# A nanobody against an AlpA family phage regulatory protein

The target is an AlpA family phage regulatory protein from Pseudomonadota: MQTAPQSSEQSNSPPIPIKALRIKDVLEKTGLSRTHTYRLIERGDHPKPIQLSERVFLWDEADIDEWLIAKFKEAR

The starting binder is a nanobody of 121 residues: QVQLVESGGGLVQAGGSLRLSCAASGFTFEIYSMYWYRQAPGKEREWVAAILLRAKELRYADSVKGRFTISRDNAKNTVYLQMNSLKPEDTAVYYCNVVTRSRTGTIYEYWGQGTQVTVSA

Structure prediction before any mutation:
Amino acid sequence: MQTAPQSSEQSNSPPIPIKALRIKDVLEKTGLSRTHTYRLIERGDHPKPIQLSERVFLWDEADIDEWLIAKFKEAR
Amino acid sequence: QVQLVESGGGLVQAGGSLRLSCAASGFTFEIYSMYWYRQAPGKEREWVAAILLRAKELRYADSVKGRFTISRDNAKNTVYLQMNSLKPEDTAVYYCNVVTRSRTGTIYEYWGQGTQVTVSA
């Protein structure tokens, strides 16, 4: 986590762009196995994907980032 | 520039209540989760509560669950910590905290200067 620039940004910064992740990207970002990830989803303890098609599931990166940051903060 | 300013601390007897406020500015408050931490003398800073915006969840450390409530008011750019049934072990400096993400994906973490809470027996 970098030291934030204090004076270089103005108010009204644009929102962070949407980025969709596939399961491989989610696992790489979280460091969890596929099996464990789906177990957490079943328990309501992990962001759920949307289903784009029969075999394609997408996660919003912002949901994954919030979840992961919260896990590290809660563990201290 | 990002600024977090805590207030509402003070001296209170055990069993009492306090409400802390954290006024935020310099970023788009309504799109970021907010956190409360505390640090007692001689101890490491520890997480207390979170209000997770995207998950729509409130989270609490086991030591404060059932006694503390986190909330936010987007119109006032303020996050609150309602502390009830206070115990001497809740004595600490309380900090609010936010993690933001730039367009390029860089993570920035910001802390307030803190507000002292002292709970007497």

The nanobody sits on a helical stretch of the target that is acidic at one end, around D60, E61, D63, D65 and E66, then presents the nonpolar I69 and A70, and finishes with K73 and E74. The target's N-terminal region lies alongside and meets CDR3. Residues are numbered sequentially along each chain, so the binder's positions do not follow an antibody numbering scheme.

All structures and effects described here are predictions from a structural model, plausible but untested by experiment. Each design makes one change to the working design, meaning the best binder up to that point.

## The helix face and its flanks

Applied to the starting binder, N97Y is predicted to be strongly detrimental to binding. Binder N97, at the base of CDR3, hydrogen bonds to target K73, whereas with tyrosine there the complex cannot be modelled reliably. A likely reading is that the ring is too bulky for a spot where a short amide meets the lysine.

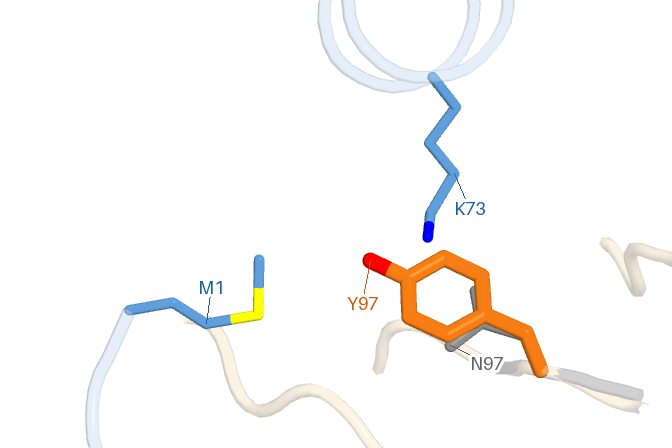
N97Y laid onto the earlier design's pose near target M1 and K73, with the old side chain gray, the new one orange and the target's residues blue. Here and below, any dashes link polar atoms that lie close in one sampled model; the text counts only contacts that most of the models share.

For E57F against this target, the prediction is unfavorable. Binder E57 in CDR2 has no consistent partner, while the phenylalanine lies against target G44, D45 and H46. The binder moves, bringing its Y35 onto target A70 but breaking the hydrogen bond from its A55 backbone to target E66. The new patch apparently does not pay for disturbing CDR2.

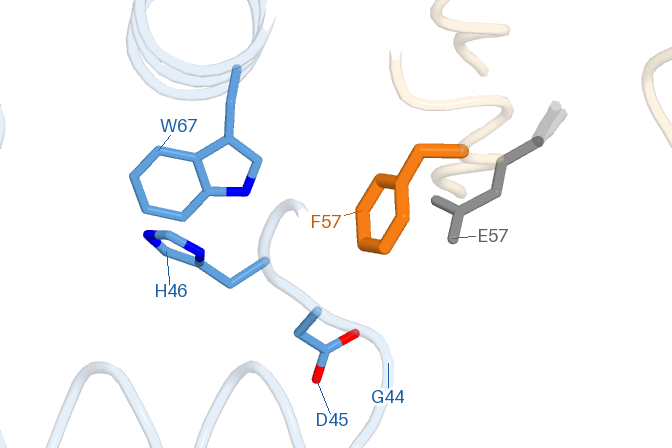
E57F with target G44, D45, H46 and W67.

Carrying V99Q, the binder is expected to bind less well than the working design. The valine, in CDR3, rests on target I69 and K73. Glutamine stays against K73 and adds a hydrogen bond to it, but lets go of I69 as the pose changes, which suggests that a compact nonpolar group suits this spot better.

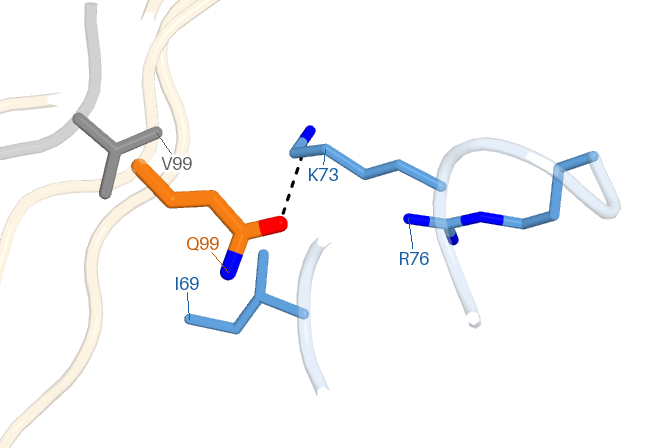
V99Q with target I69, K73 and R76.

R59G is computed to be very unfavorable for binding. Binder R59 in CDR2 forms a salt bridge with target E74, though it also lies near the positive charge of target K71. Glycine can make neither interaction, and the variant has no dependable placement on the target. The salt bridge probably outweighs the repulsion, and glycine may also loosen the strand.

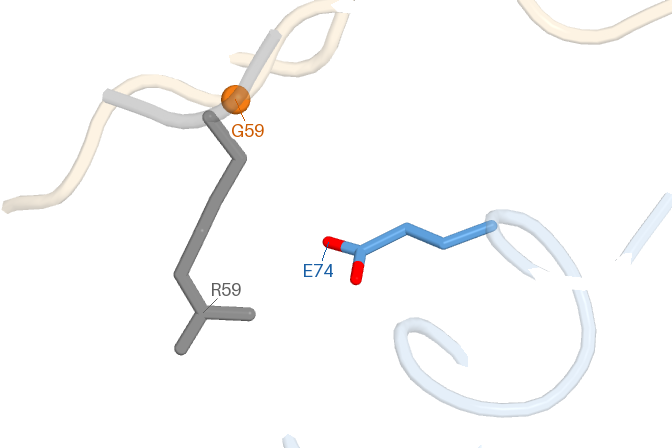
R59G with target E74.

## The acidic patch and the surroundings of target K73

For the R54N variant, the predicted affinity declines. Binder R54 reaches from CDR2 to form salt bridges with target D60 and D63, lying across A62, D63 and E66 while its backbone hydrogen bonds to E66. Asparagine preserves that backbone bond and hydrogen bonds to D63, but being short and neutral it gives up the salt bridges and the contact with A62.

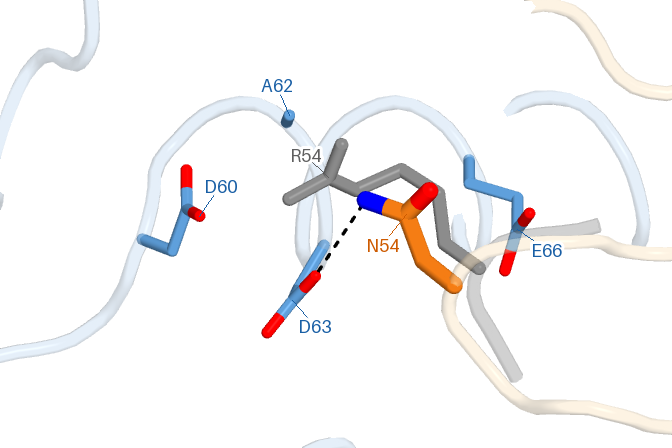
R54N with target D60, A62, D63 and E66.

Applied to the same binder, R54H is predicted to weaken binding. Histidine behaves much like asparagine, hydrogen bonding to target D63, touching D63 and E66, and retaining the backbone bond. It is mostly uncharged at neutral pH, and a neutral hydrogen bond seems a poor substitute for a positive charge among these carboxylates.

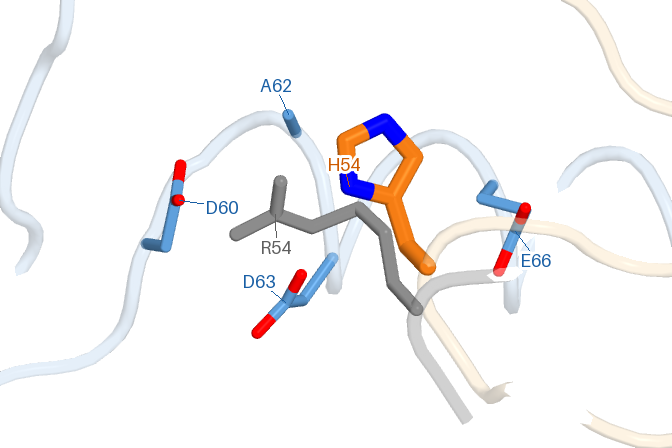
R54H with target D60, A62, D63 and E66.

For Y35F, the modelled effect on binding is essentially nil. Binder Y35, at the end of CDR1, leans on target K73, and phenylalanine does the same. In this setting the ring appears to do the work without the hydroxyl. With nothing gained, the working design keeps its tyrosine.

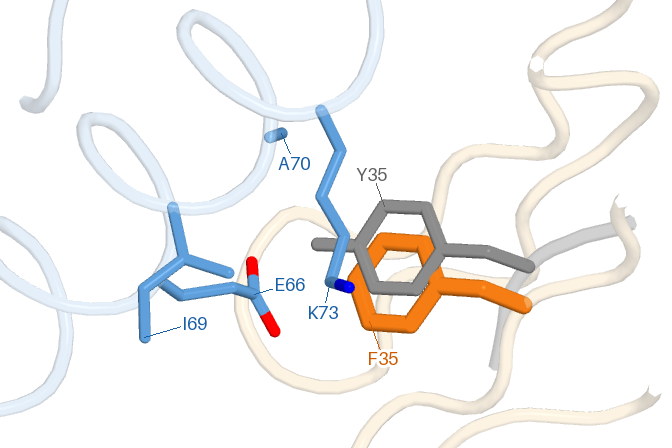
Y35F with target E66, I69, A70 and K73.

With R54Y, the binder is severely impaired in predicted binding relative to the working design. No trustworthy pose emerges, so the tyrosine's contacts cannot be read. Like asparagine and histidine, it lacks the charge that pairs with target D60 and D63, and its large rigid ring may be harder to accommodate as well.

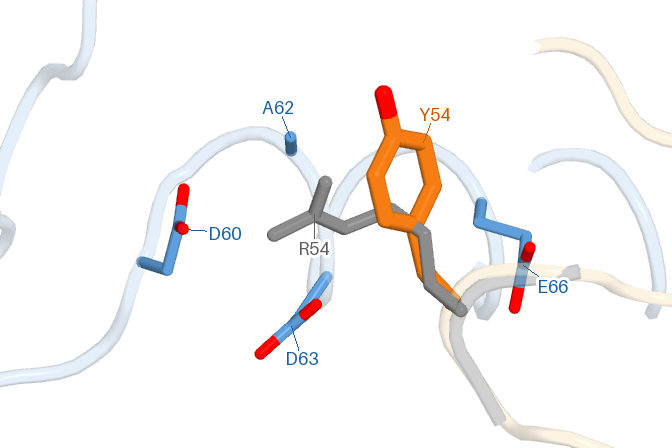
R54Y laid onto the earlier design's pose, with target D60, A62, D63 and E66.

## The rim of the interface

T106Q is predicted to be neutral for binding. Binder T106 in CDR3 only grazes target Q2, and glutamine finds no lasting partner. There seems to be little to gain or lose at this edge, and the starting sequence remains the working design.

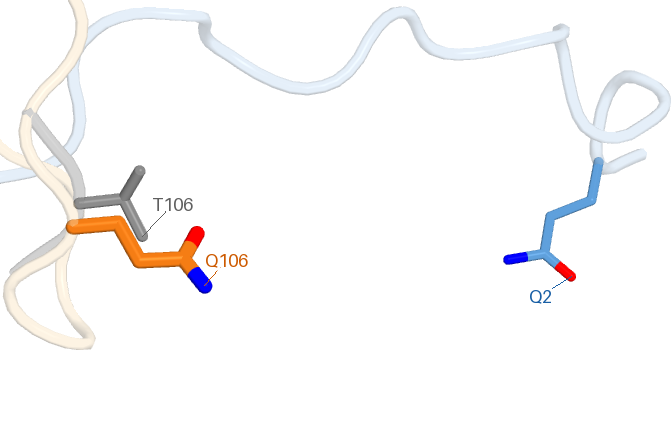
T106Q with target Q2.

For the I31P variant, the computed affinity improves. Neither isoleucine nor proline at this CDR1 position holds a contact with the target, but the neighboring binder Y32 now hydrogen bonds to the backbone of target A62 and settles against A62 and D65. In exchange, binder S33 loses its hydrogen bond to target E66, and binder R54 and V99 lose their packing against target D63 and I69, respectively. Proline restricts the backbone, so it may favor a loop shape that presents Y32 to the helix. I31P is carried forward.

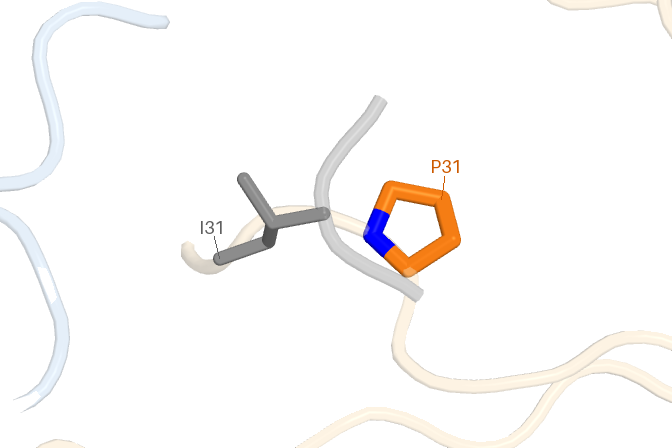
I31P, with the old binder laid onto the new pose and no target residue near enough to draw.

## CDR2 and CDR3 at the acidic patch

Applied to the binder that now has P31, R54H is predicted to be detrimental. This time histidine hydrogen bonds to target D60 and touches A62 and D63, with the backbone bond to E66 intact. Binder E30 gains a backbone hydrogen bond to target S13, and binder Y32 reaches target I16, but these additions apparently cannot replace the arginine's salt bridges.

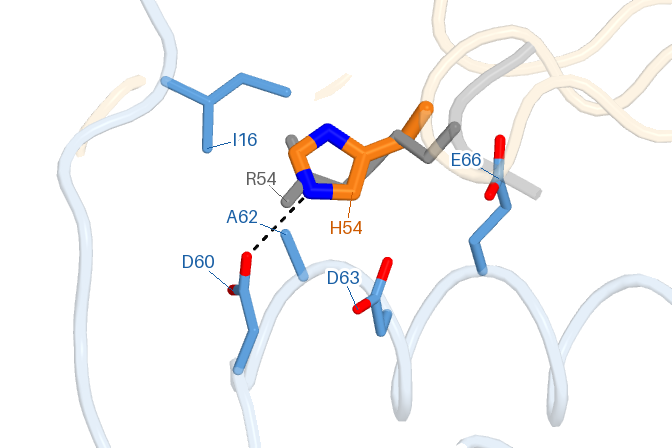
R54H with target I16, D60, A62, D63 and E66.

For R101K against this target, the prediction is unfavorable. Binder R101 in CDR3 lies on target I16 and A62 and forms salt bridges with E61 and D65. Lysine retains only I16 and D65, and binder Y32 loses a hydrogen bond to the backbone of target E66. Since the charge is the same, the difference may be that the broad guanidinium group spans the acids more easily in this pose.

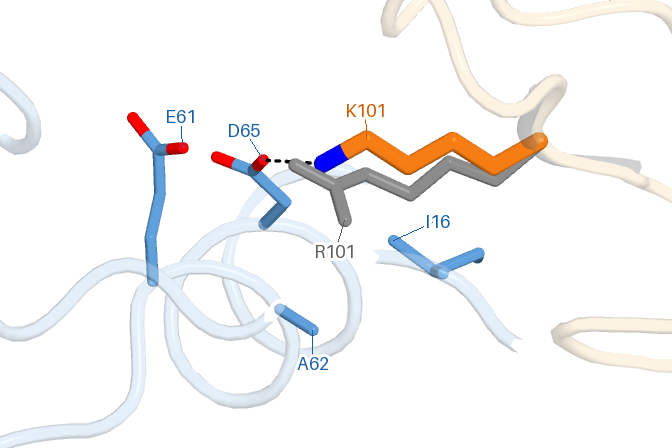
R101K with target I16, E61, A62 and D65.

Carrying R101N, the binder is expected to bind more weakly than the working design. Asparagine merely brushes target I16 and D65, and the salt bridges disappear. The binder repositions, and its V99 regains target I69 while its Y32 loses the hydrogen bonds to the backbone of target A62 and E66. Both reach and charge appear to matter here.

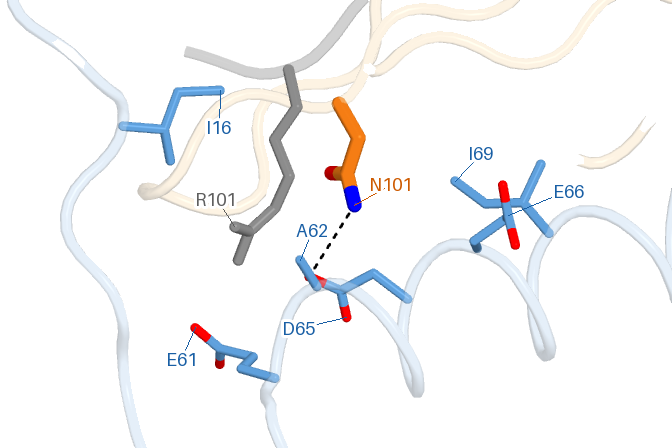
R101N with target I16, E61, A62, D65, E66 and I69.

L53F is modelled as unfavorable for binding. Binder L53 in CDR2 engages target E66 through its backbone, and phenylalanine keeps that bond. The pose changes, however, parting binder Y32 from target I69 and binder R101 from target I16. The larger side chain probably acts indirectly, by altering how the loops sit together.

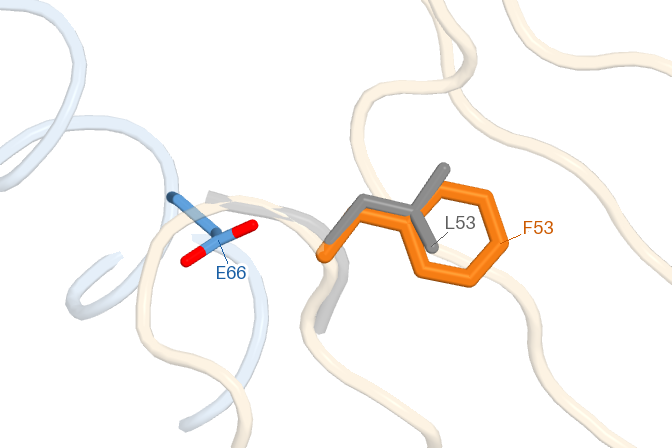
L53F with target E66.

## CDR1 and its neighbors along the helix

For the M34E variant, the predicted affinity holds steady. Neither residue at this CDR1 position has a persistent contact with the target. This side chain usually points into a nanobody's core, where a charge could harm folding, so the result is no assurance that glutamate is harmless. The methionine stays.

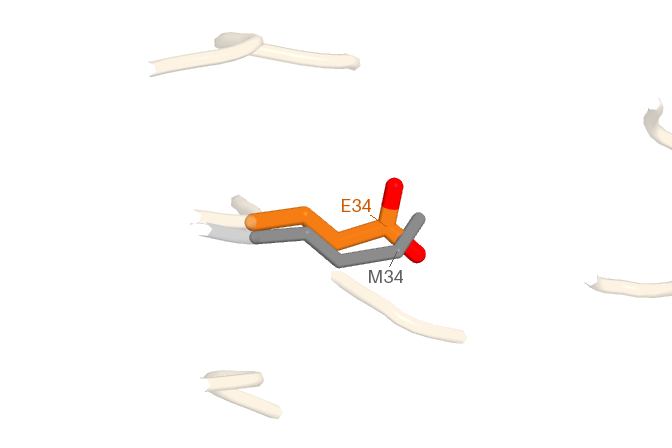
M34E, with no target residue near enough to draw.

Applied to the working design, Y35E is predicted to be highly detrimental to binding. Here the binder's tyrosine covers target A70 and K73, and glutamate trades that packing for a salt bridge to K73. As the binder moves, its Y32 and Y37 lose their hydrogen bonds to the backbone of target E66 and K73, respectively, and its R101 leaves target A62. Given that phenylalanine was tolerated earlier, the ring seems to provide support that a complementary charge cannot.

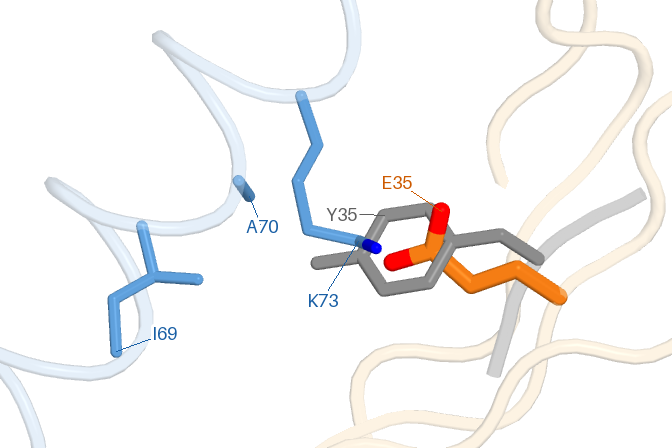
Y35E with target I69, A70 and K73.

For Y32L against this target, the prediction is favorable. Binder Y32 in CDR1 hydrogen bonds to the backbone of target A62 and E66 and lies against A62, D65, E66 and I69. Leucine gives up the hydrogen bonds and I69, keeps the other packing and adds target I16. In the adjusted pose, binder R54 rests on target D63, binder R101 on target E61, and binder V99 on target I69 in place of K73. The smaller side chain may let the surrounding loops seat more closely. Y32L joins I31P in the working design.

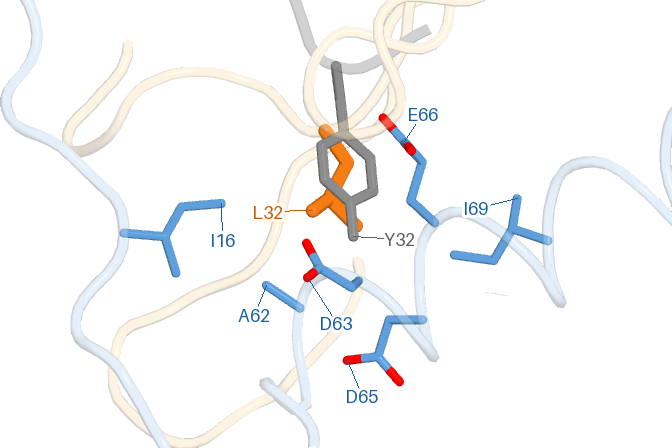
Y32L with target I16, A62, D63, D65, E66 and I69.

Carrying R101K, the binder is about unchanged in predicted binding from this new working design. Lysine now maintains the salt bridges to both target E61 and D65, along with the contact on I16. It loses the arginine's packing on target E61, A62 and D65, and binder L32 slips off D65. The contrast with the earlier lysine design suggests that pairing with both acids is what counts, and that lysine's ability to do so depends on the pose. Arginine is retained.

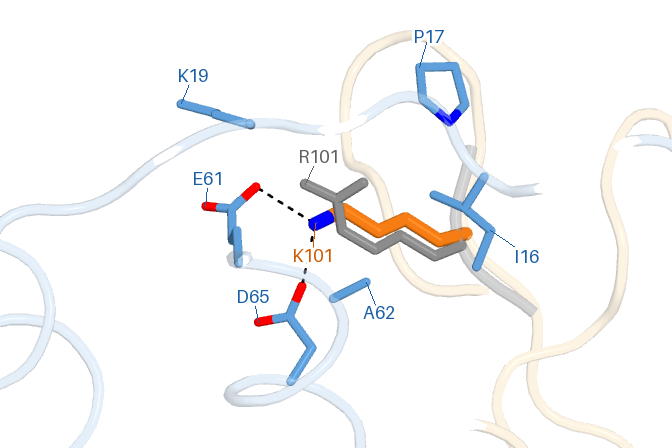
R101K with target I16, P17, K19, E61, A62 and D65.

L52H is computed to be favorable for binding. Binder L52 in CDR2 sits against target E66 and A70, and histidine preserves this while adding a hydrogen bond to target E74. Binder Y35 now touches and hydrogen bonds to E74 as well, binder Y37 gains a hydrogen bond to target K73, and binder R59 is no longer close to the like charge of target K71. Histidine plausibly fits because it offers both a flat face for packing and a polar edge for the carboxylate. The change is kept.

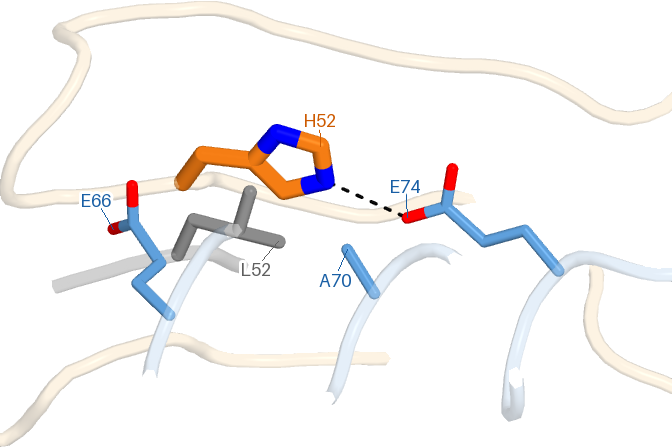
L52H with target E66, A70 and E74.

## The whole interface

The best design overall is I31P/Y32L/L52H, predicted to bind far better than the starting nanobody: QVQLVESGGGLVQAGGSLRLSCAASGFTFEPLSMYWYRQAPGKEREWVAAIHLRAKELRYADSVKGRFTISRDNAKNTVYLQMNSLKPEDTAVYYCNVVTRSRTGTIYEYWGQGTQVTVSA

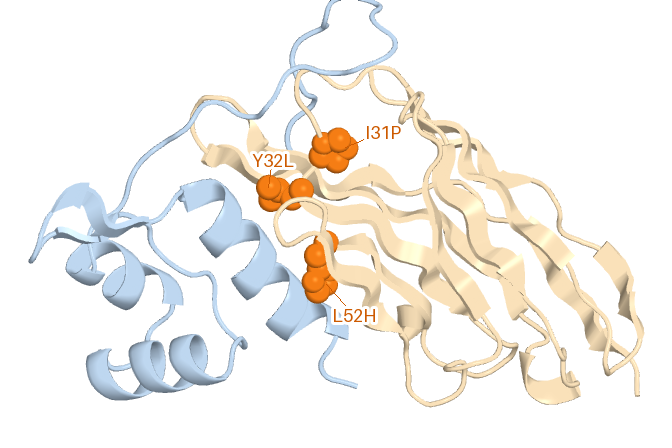
The final complex, with the target pale blue, the binder pale orange and the side chains of I31P/Y32L/L52H as orange spheres.

The predictions favor a binder that meets the target's acids with long, positively charged side chains. That means arginine at binder position 54 for target D60 and D63, arginine at 59 for target E74, and arginine at 101 for target E61 and D65, where lysine serves only when it reaches both. The backbone of binder residues 53 to 55 holds target E66 and appears best left undisturbed.

Along the helix, the favored binder has an aromatic ring at 35, a small amide at 97 and a compact nonpolar residue at 99, all gathered around target K73 together with binder Y37 and E109. Leucine at binder position 32 fits between target I16 and the helix, with proline at 31 probably shaping the loop, and histidine at 52 combines packing with a hydrogen bond to target E74.

The predictions argue against neutralizing the binder's arginines at 54, 59 or 101, placing large aromatics at 53, 54, 57 or 97, and trading the packing at 35 or 99 for a polar link to target K73. On this surface, a new contact is worth having only if the rest of the interface still sits well around it.